The target is 50S ribosomal protein L19 from Candidatus Roizmanbacteria.

Target sequence: MANHIIVKDVDCKIGDTIKISYSFKEGDKFKKQIFQGILLAIKGEGNNRMITVRKLSHDNLGIERIFPVISPFIESVTVVKHGVVRRSKLYFIRKLSESELRDRLT

Starting minibinder sequence: HIANLVRRLRRRARRLLRKQYRESRAEMKKDGASKSVIKKYKKFYKSFEKYFLEDLITPENIKGLSKKEIKDQIREGVLIIKQLREYFASQQ

Backbone model:
């Protein structure tokens, strides 16, 4: 029943556009990246909770990333826009993608 | 075409993710991680692998990506497994 989740003390709702700043250490250097997109899904339980974020791209709406909620490498999360796409529409869009694949194979 | 590509990419991704998981698990054991911690890391890994292969490596998500973008996406998944080893190792 969860349609929202707290990530780094920010309450994120499915359908929100969120901006995730995350880092990792490689050797002696910190590297930072920003991933901005629509929060499509919340999966898992407890320490295994994960969010799926789909990149907002003019030419590439298919890039999705999974972020474990507990990751210490997420530095910050910002909600850029609320309610860009309703939850039921996001779920429906994913079903159509599976259906499109089946149609193409038959 | 796309279905065959997805199957090949899922197989490659699974191999790379599993290799990193096994390396990380071995490092945790060498460093004295408890059986409880190892079990929690395994549970995380199994959930992550499933969602990565089923939700990310799909015809729709792959269709618009270059080879480099797909490789980078898999590399990011491998890095998440590697990085989260430290988090789970720090748990009691």
């Amino acid at each position: 029943m969860a349609n929202h989740i707290i990530v780094k003390d920010v309450d994120c709702k499915i359908g929100d556009t969120i901006k995730i700043s995350y880092s990792f250490k490689e050797g002696d250097k910190f590297k930072k990246q920003i991933f901005q997109g629509i929060l499509l899904a919340i999966k898992g339980e407890g320490n295994n909770r994960m969010i799926t974020v789909r990149k907002l791209s003019h030419d590439n709406l298919g890039i999705e990333r999974i972020f474990p909620v507990i990751s210490p490498f997420i530095e910050s999360v910002t909600v850029v826009k609320h309610g860009v796409v309703r939850r039921s529409k996001l779920y429906f869009i994913r079903k159509l993608s599976e259906s499109e694949l089946r149609d193409r194979l038959t | 075409h796309i279905a065959n590509l997805v199957r090949r990419l899922r197989r490659r991704a699974r191999r790379l993710l599993r290799k990193q998981y096994r390396e990380s698990r071995a490092e945790m054991k060498k460093d004295g991680a408890s059986k409880s911690v190892i079990k929690k890391y395994k549970k995380f890994y199994k959930s992550f692998e499933k969602y990565f292969l089923e939700d990310l490596i799909t015809p729709e998500n792959i269709k618009g990506l270059s080879k480099k973008e797909i490789k980078d996406q898999i590399r990011e998944g491998v890095l998440i497994i590697k990085q989260l080893r430290e988090y789970f190792a720090s748990q009691q």

Every structure and outcome here is a prediction model's reading of the interface, and none is a laboratory measurement.

Q: What does p.Tyr87Trp, in the binder's fourth helix, do to the starting design?

A: Predicted binding is about the same. Tyr87 rests on the target's loop residues Ile70 and Pro72, and the larger tryptophan keeps both while reaching Asn47. Binder Leu84 meanwhile trades target Ile70 for Pro68. The extra ring surface brings no clear gain, so the starting design remains the incumbent, the best so far.

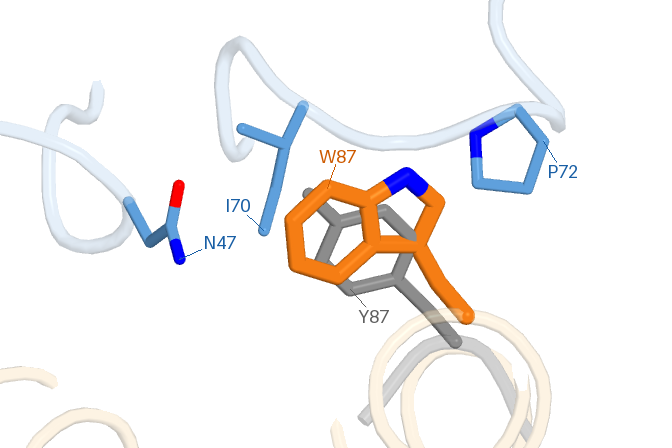
Binder mutation p.Tyr87Trp beside target Asn47, Ile70 and Pro72, with the old side chain gray, the new one orange and target residues blue. These views use one predicted model apiece and draw its polar contacts as dashes; a bond that most other predictions lack is treated as absent in the text.

Q: How does p.Gln83Glu, in the same helix, compare?

A: It is predicted to bind worse. Gln83 lies against target Phe24 and Phe73, whereas glutamate keeps only Phe73, although binder Leu84 picks up target Pro72. A charge beside aromatic rings may be costly when it has no hydrogen-bonding partner. The mutation is dropped.

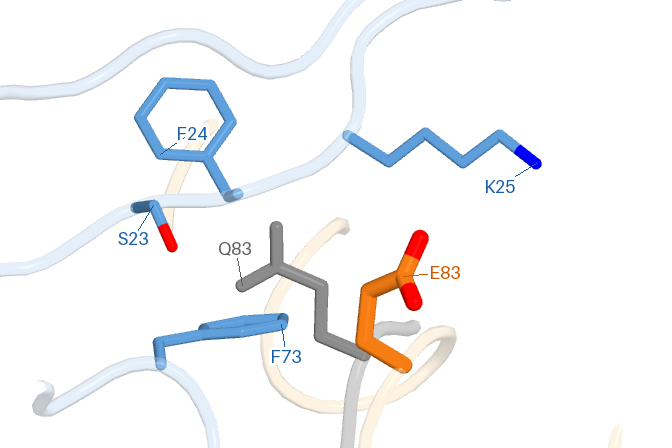
Binder p.Gln83Glu with target Ser23, Phe24, Lys25 and Phe73.

Q: What follows from p.Phe88Gly, near the end of that helix?

A: The design is far less likely to bind, by the model. Phe88 touches target Ile70, and with glycine the binder can no longer be placed reliably. Glycine both removes a hydrophobic side chain and tends to loosen helices, so the damage may reach beyond one contact. Phe88 stays.

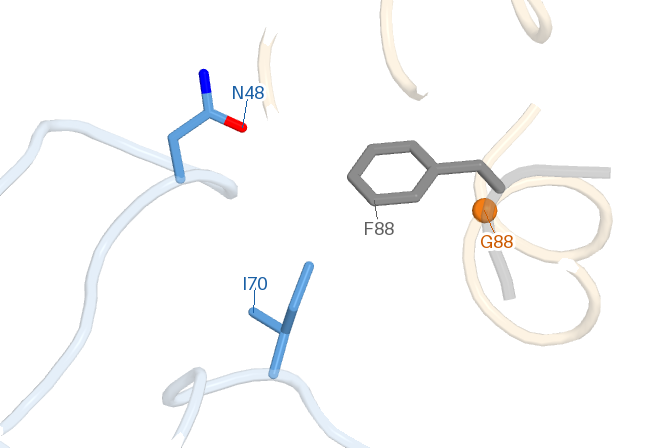
Binder p.Phe88Gly with target Asn48 and Ile70.

Q: How does p.Leu84Met, one turn earlier, fare?

A: It is predicted to improve binding. Leu84 meets target Ile70 and Ser71, and methionine adds Pro68. Its longer, unbranched chain probably follows this largely nonpolar surface more closely. Binder Phe88 loses touch with target Ile70, which suggests that this contact is itself dispensable. The Met84 design becomes the incumbent.

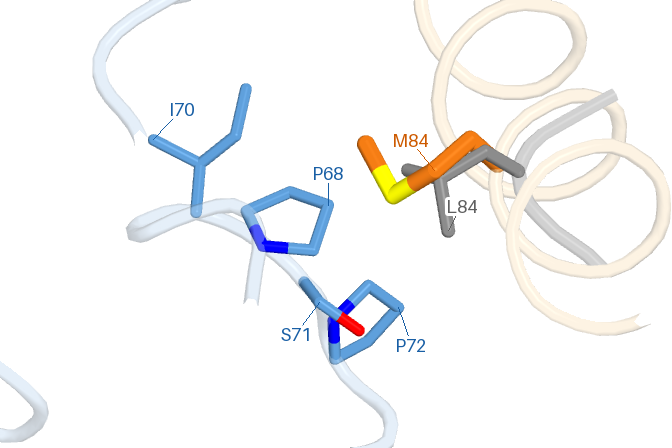
Binder p.Leu84Met with target Pro68, Ile70, Ser71 and Pro72.

Q: What about p.Asp55Glu in the second helix, together with p.Glu86Asn in the fourth?

A: The pair is inferior by the score. Asp55 forms a salt bridge with target Lys43 and a backbone hydrogen bond to target Arg94, while the longer glutamate bridges to Arg94 instead. Glu86 only grazes target Phe73, and asparagine has no lasting contact. This design cannot separate the two effects, and neither mutation is kept.

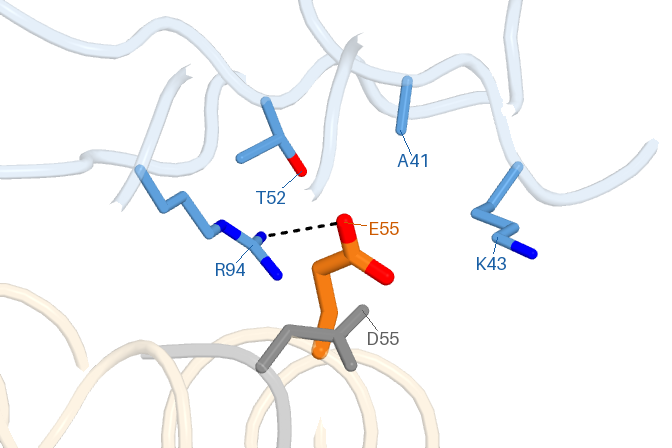
Binder p.Asp55Glu with target Ala41, Lys43, Thr52 and Arg94.

Q: What is the effect of p.Ile80Tyr, in the fourth helix?

A: It is predicted to impair binding severely. Ile80 sits against target Pro68, and with tyrosine the model finds no dependable arrangement of the complex. The likely reason is that a long, rigid ring does not fit where the helix approaches the target. The incumbent stands.

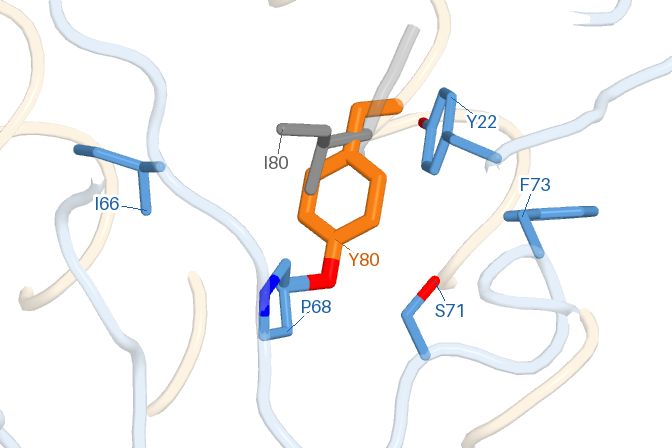
Binder p.Ile80Tyr with target Tyr22, Ile66, Pro68, Ser71 and Phe73.

Q: How does the charge reversal p.Glu76Arg, also in the fourth helix, fare?

A: The design is more likely to bind, by the model. Glu76 lies along target Arg65. Arginine keeps that contact and adds a hydrogen bond to target Gln33, while binder Tyr51 settles against target Gly44. Two positive charges are now close, but arginines can stack, and the new contacts may outweigh any repulsion. Arg76 joins Met84 in the incumbent.

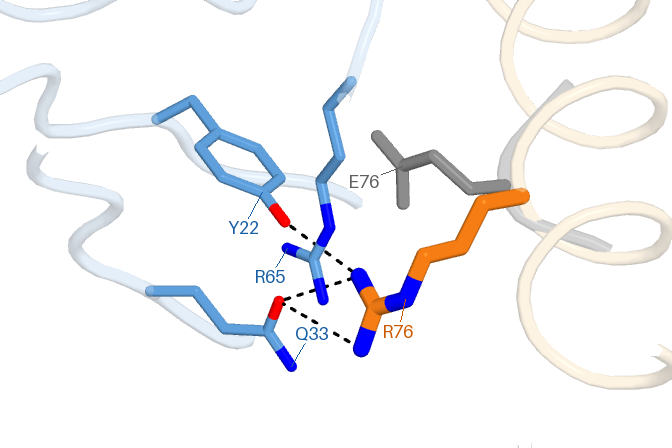
Binder p.Glu76Arg with target Tyr22, Gln33 and Arg65.

Q: What does p.Asp55Glu do by itself?

A: It leaves predicted binding roughly unchanged. The salt bridge again moves from target Lys43 to Arg94. Binder Tyr51 gives up target Gly44, gaining a hydrogen bond to Thr52 and contact with Ile66. This looks like an even trade, and it casts suspicion on p.Glu86Asn in the earlier pair, though the incumbent has changed since then. Asp55 stays.

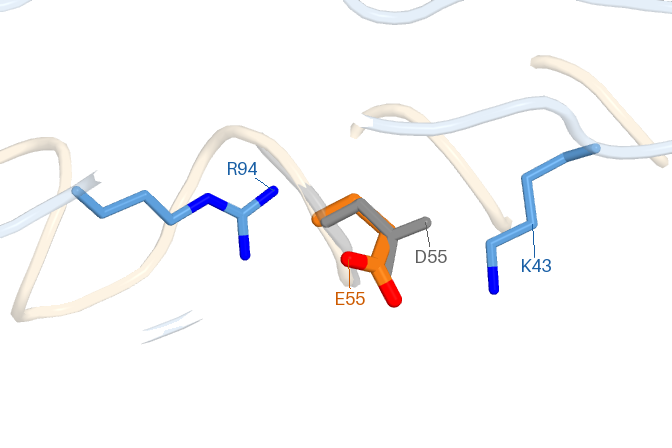
Binder p.Asp55Glu with target Lys43 and Arg94.

Q: How does p.Tyr87Met, which removes an aromatic ring, compare?

A: The two designs are about level by the score. Methionine covers target Ile70 and Pro72 as tyrosine does, and binder Glu60 gains contact with target Lys95. This site seems to accept a sizeable hydrophobic group with or without a ring. Tyr87 is retained.

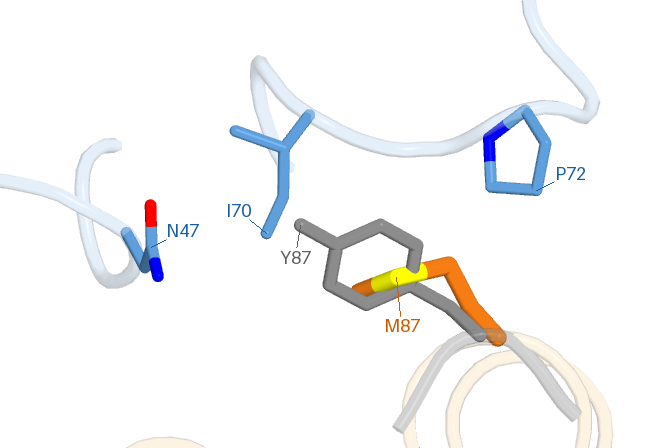
Binder p.Tyr87Met with target Asn47, Ile70 and Pro72.

Q: What happens when p.Ile80Thr and p.Gln83Glu, a helical turn apart, come together?

A: This design is predicted to bind better. Threonine, branched like isoleucine but smaller, stays against target Pro68. Position 83 gives up target Phe24 and a hydrogen bond to the Ser23 backbone, keeps Phe73, and now both touches and hydrogen-bonds to Tyr22. Binder Glu86 also settles on target Phe73.

Glu83 thus has a polar partner that it lacked when tried alone. The smaller Thr80 may allow this, but it is not tested separately, and Met84 and Arg76 have also arrived in between. Both mutations enter the incumbent, with the credit shared.

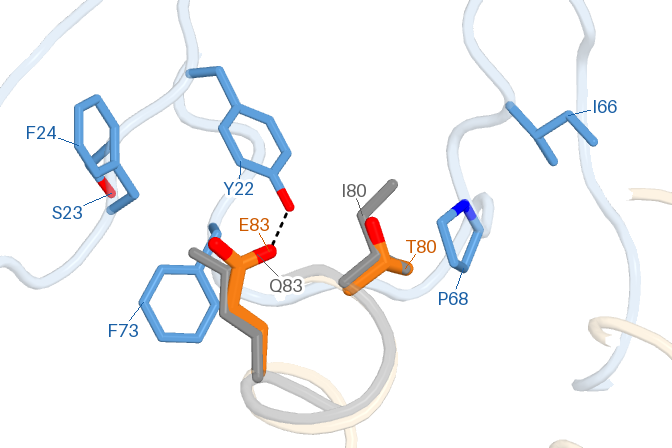
Binder p.Gln83Glu and p.Ile80Thr with target Tyr22, Ser23, Phe24, Ile66, Pro68 and Phe73.

Q: What comes of p.Tyr51Arg, in the second helix?

A: The design is about as likely to bind, by the model. Tyr51 leans on target Lys43 and Met50 and hydrogen-bonds to the Gly44 backbone. Arginine keeps the first two contacts, presumably through its long stem, but loses the hydrogen bond and brings a positive charge near that lysine. These apparent costs do not show in the outcome. The incumbent keeps Tyr51.

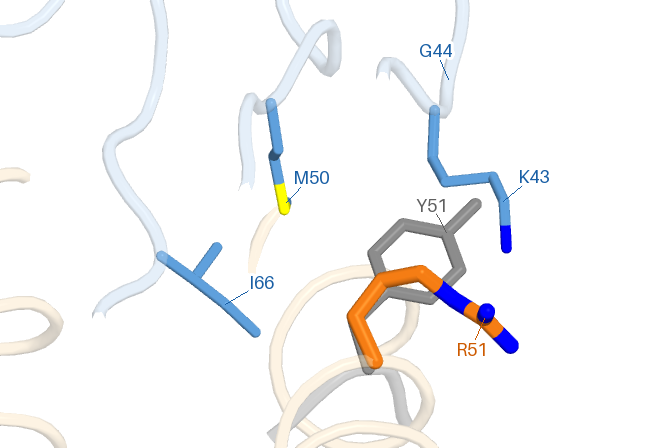
Binder p.Tyr51Arg with target Lys43, Gly44, Met50 and Ile66.

Q: How does p.Tyr87Trp fare on the present incumbent?

A: Predicted binding again holds steady. Tryptophan adds target Asn47 to Ile70 and Pro72, just as before. Reaching this polar loop residue seems to be worth little in either setting, and the mutation is not adopted.

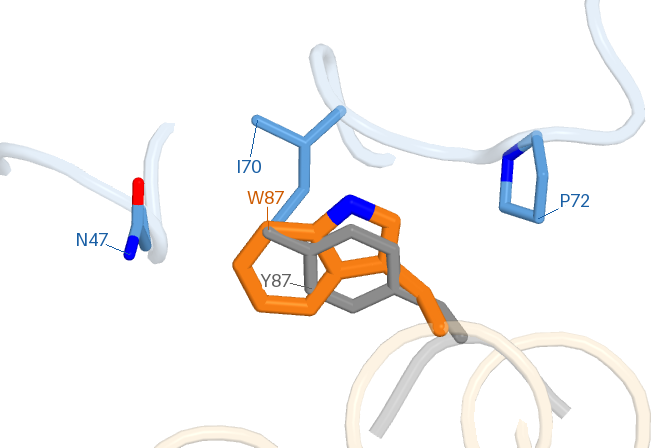
Binder p.Tyr87Trp with target Asn47, Ile70 and Pro72.

Q: What about p.Lys19Arg in the first helix with p.Val37Ile in the second?

A: Together they make no clear difference by the score. Neither position has a stable target contact before or after, and each swap preserves the side chain's character, positive in one case and hydrophobic in the other. Neither is carried forward.

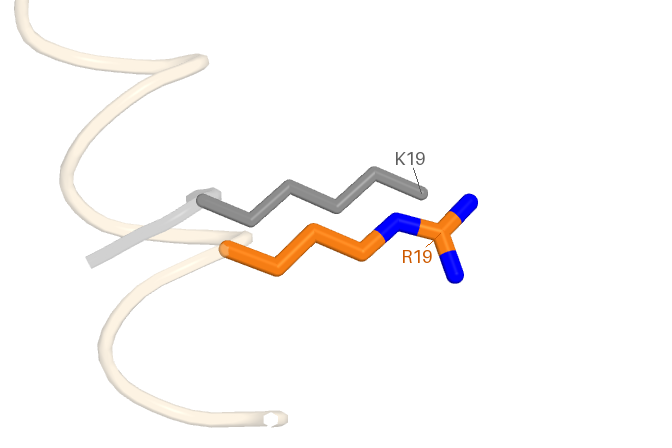
Binder p.Lys19Arg, with no target residue near enough to draw.

Q: What does p.Glu69Leu, early in the fourth helix, do?

A: It is predicted to bind about equally well. Glu69 has no regular target partner, while leucine just brushes target Leu61 and Ile63. Binder Arg76 also gains a hydrogen bond to target Tyr22. The hydrophobic contact is probably too glancing to matter, and Glu69 stays.

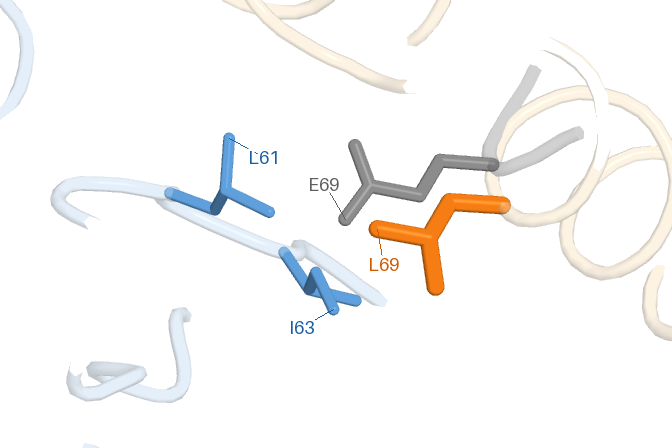
Binder p.Glu69Leu with target Leu61 and Ile63.

Q: And the same exchange in the second helix, p.Glu49Leu?

A: The likelihood of binding hardly moves, by the model. Neither glutamate nor leucine makes lasting contact with the target, so the added hydrophobic surface has nothing there to cover. The incumbent is unchanged.

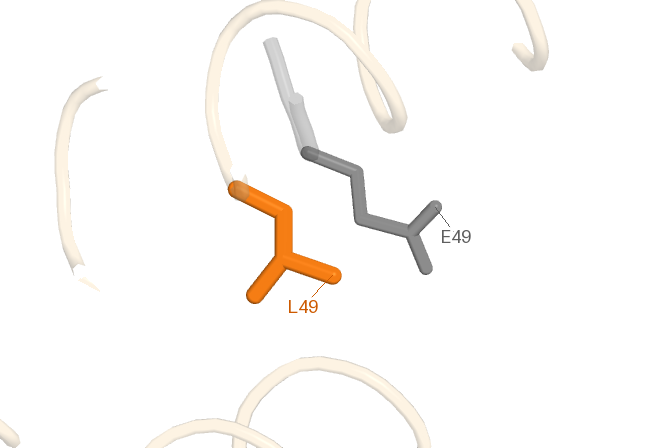
Binder p.Glu49Leu, with no target residue within drawing range.

Q: How does p.Phe44Tyr in the second helix fare alongside p.Glu83Met?

A: The pair is predicted to bind much worse. Tyr44 keeps the phenylalanine's contacts with target Met50 and Pro68 but brings a hydroxyl to that nonpolar patch. Met83 keeps target Phe73 and trades Tyr22, with its hydrogen bond, for Phe24. Binder Glu86 leaves target Phe73.

New contacts elsewhere do not compensate: binder Asn61 meets target Glu64, and binder Arg76 hydrogen-bonds to target Tyr22 and Gln33. The cause could be a poorly accommodated hydroxyl, the lost bond at position 83, or both. Both mutations are discarded.

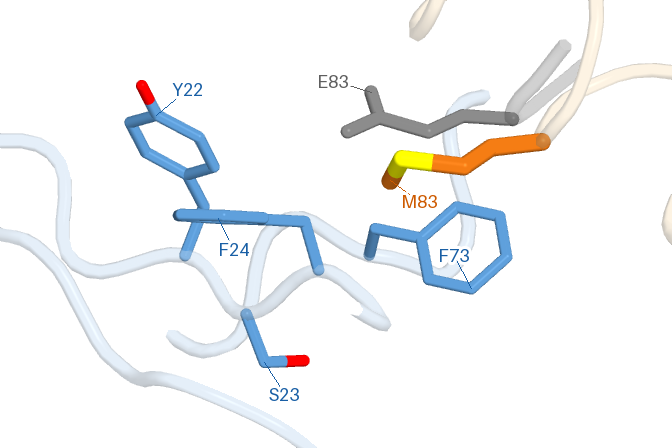
Binder p.Glu83Met with target Tyr22, Ser23, Phe24 and Phe73.

Q: What results from p.Lys43Ser, in the binder's second helix, combined with p.Tyr87Trp?

A: The design is on a par with the incumbent by the score. The binder's Lys43 only skims target Asn48, whereas serine hydrogen-bonds to it. Trp87 once more spans target Asn47, Ile70 and Pro72. These additions along the target's loops bring no clear benefit, and neither is kept.

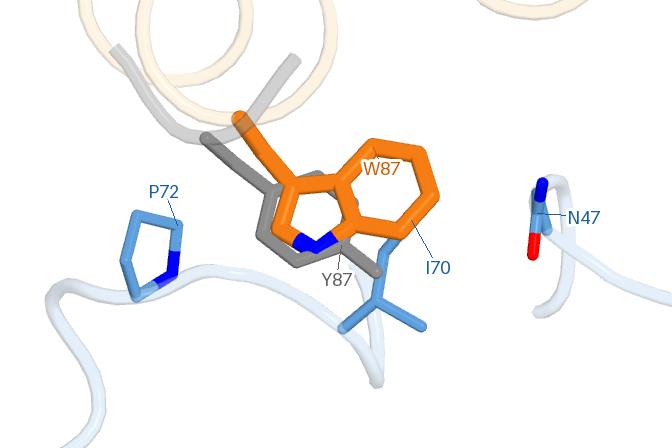
Binder p.Tyr87Trp with target Asn47, Ile70 and Pro72.

Q: What does p.Lys43Ser do alone?

A: It is predicted neither to improve nor to impair binding. Serine again turns a faint contact with target Asn48 into a hydrogen bond. Such a bond at the edge of an interface may do little more than replace one to water. The binder keeps its lysine.

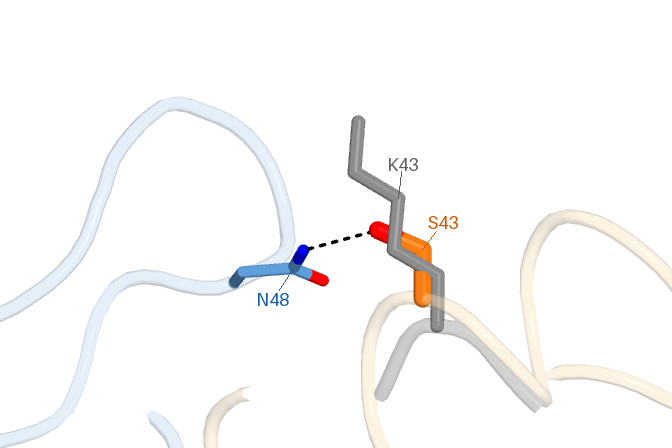
Binder p.Lys43Ser with target Asn48.

Q: How does p.Gly64Ser, in the third helix, compare?

A: Predicted binding is much the same. Gly64 is only just in touch with target Leu61, while serine rests against it and hydrogen-bonds to the backbone of target Gly62. The contacts do not explain why this brings no gain. The incumbent stands.

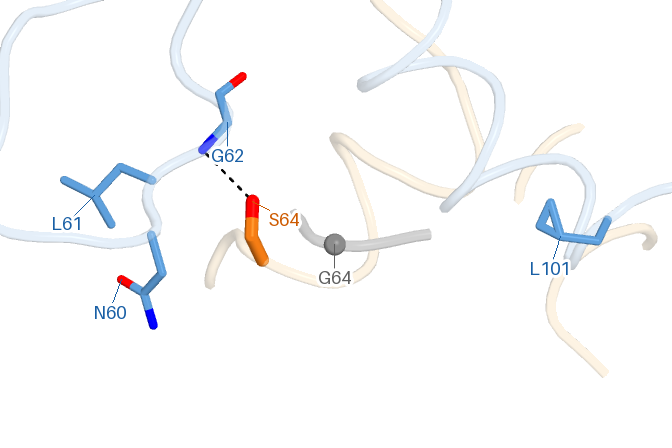
Binder p.Gly64Ser with target Asn60, Leu61, Gly62 and Leu101.

The best design overall carries p.Glu76Arg, p.Ile80Thr, p.Gln83Glu and p.Leu84Met, all in the fourth helix. It is predicted to bind far better than the starting design, and the model is confident of its interface.

Final sequence: HIANLVRRLRRRARRLLRKQYRESRAEMKKDGASKSVIKKYKKFYKSFEKYFLEDLITPENIKGLSKKEIKDQIRRGVLTIKEMREYFASQQ

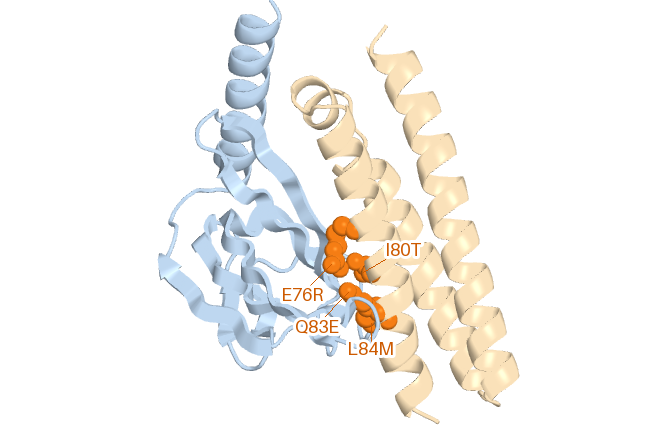
The whole final complex, with the target pale blue, the binder pale orange and the side chains that differ from the start as orange spheres.

For this target, the predictions favor hydrophobic cover of Met50, Ile66 and the stretch from Pro68 to Phe73. The binder's second helix supplies Phe44, Phe48, Tyr51 and Leu56. Its fourth helix does best with a compact residue at 80, flexible methionine at 84 and a sizeable hydrophobic side chain at 87, where tyrosine, tryptophan and methionine serve about equally.

Around this core, the predictions favor polar residues with partners in reach. These are binder Arg76 along target Arg65, binder Glu83 bonded to target Tyr22 (in the company of Thr80), and an acid at binder position 55 facing target Lys43 or Arg94. In the final model, binder Glu86 also forms a salt bridge with target Lys25, while binder Asn61 and Gln73 hydrogen-bond to target Arg54 and the target's Glu64 backbone, respectively.

The predictions argue most strongly against a bulky ring at binder position 80, glycine at 88, and Tyr44 combined with Met83. They also disfavor Glu83 without a polar partner and, less certainly, asparagine at 86. Extra contacts at the rim and changes away from the interface offer little predicted gain.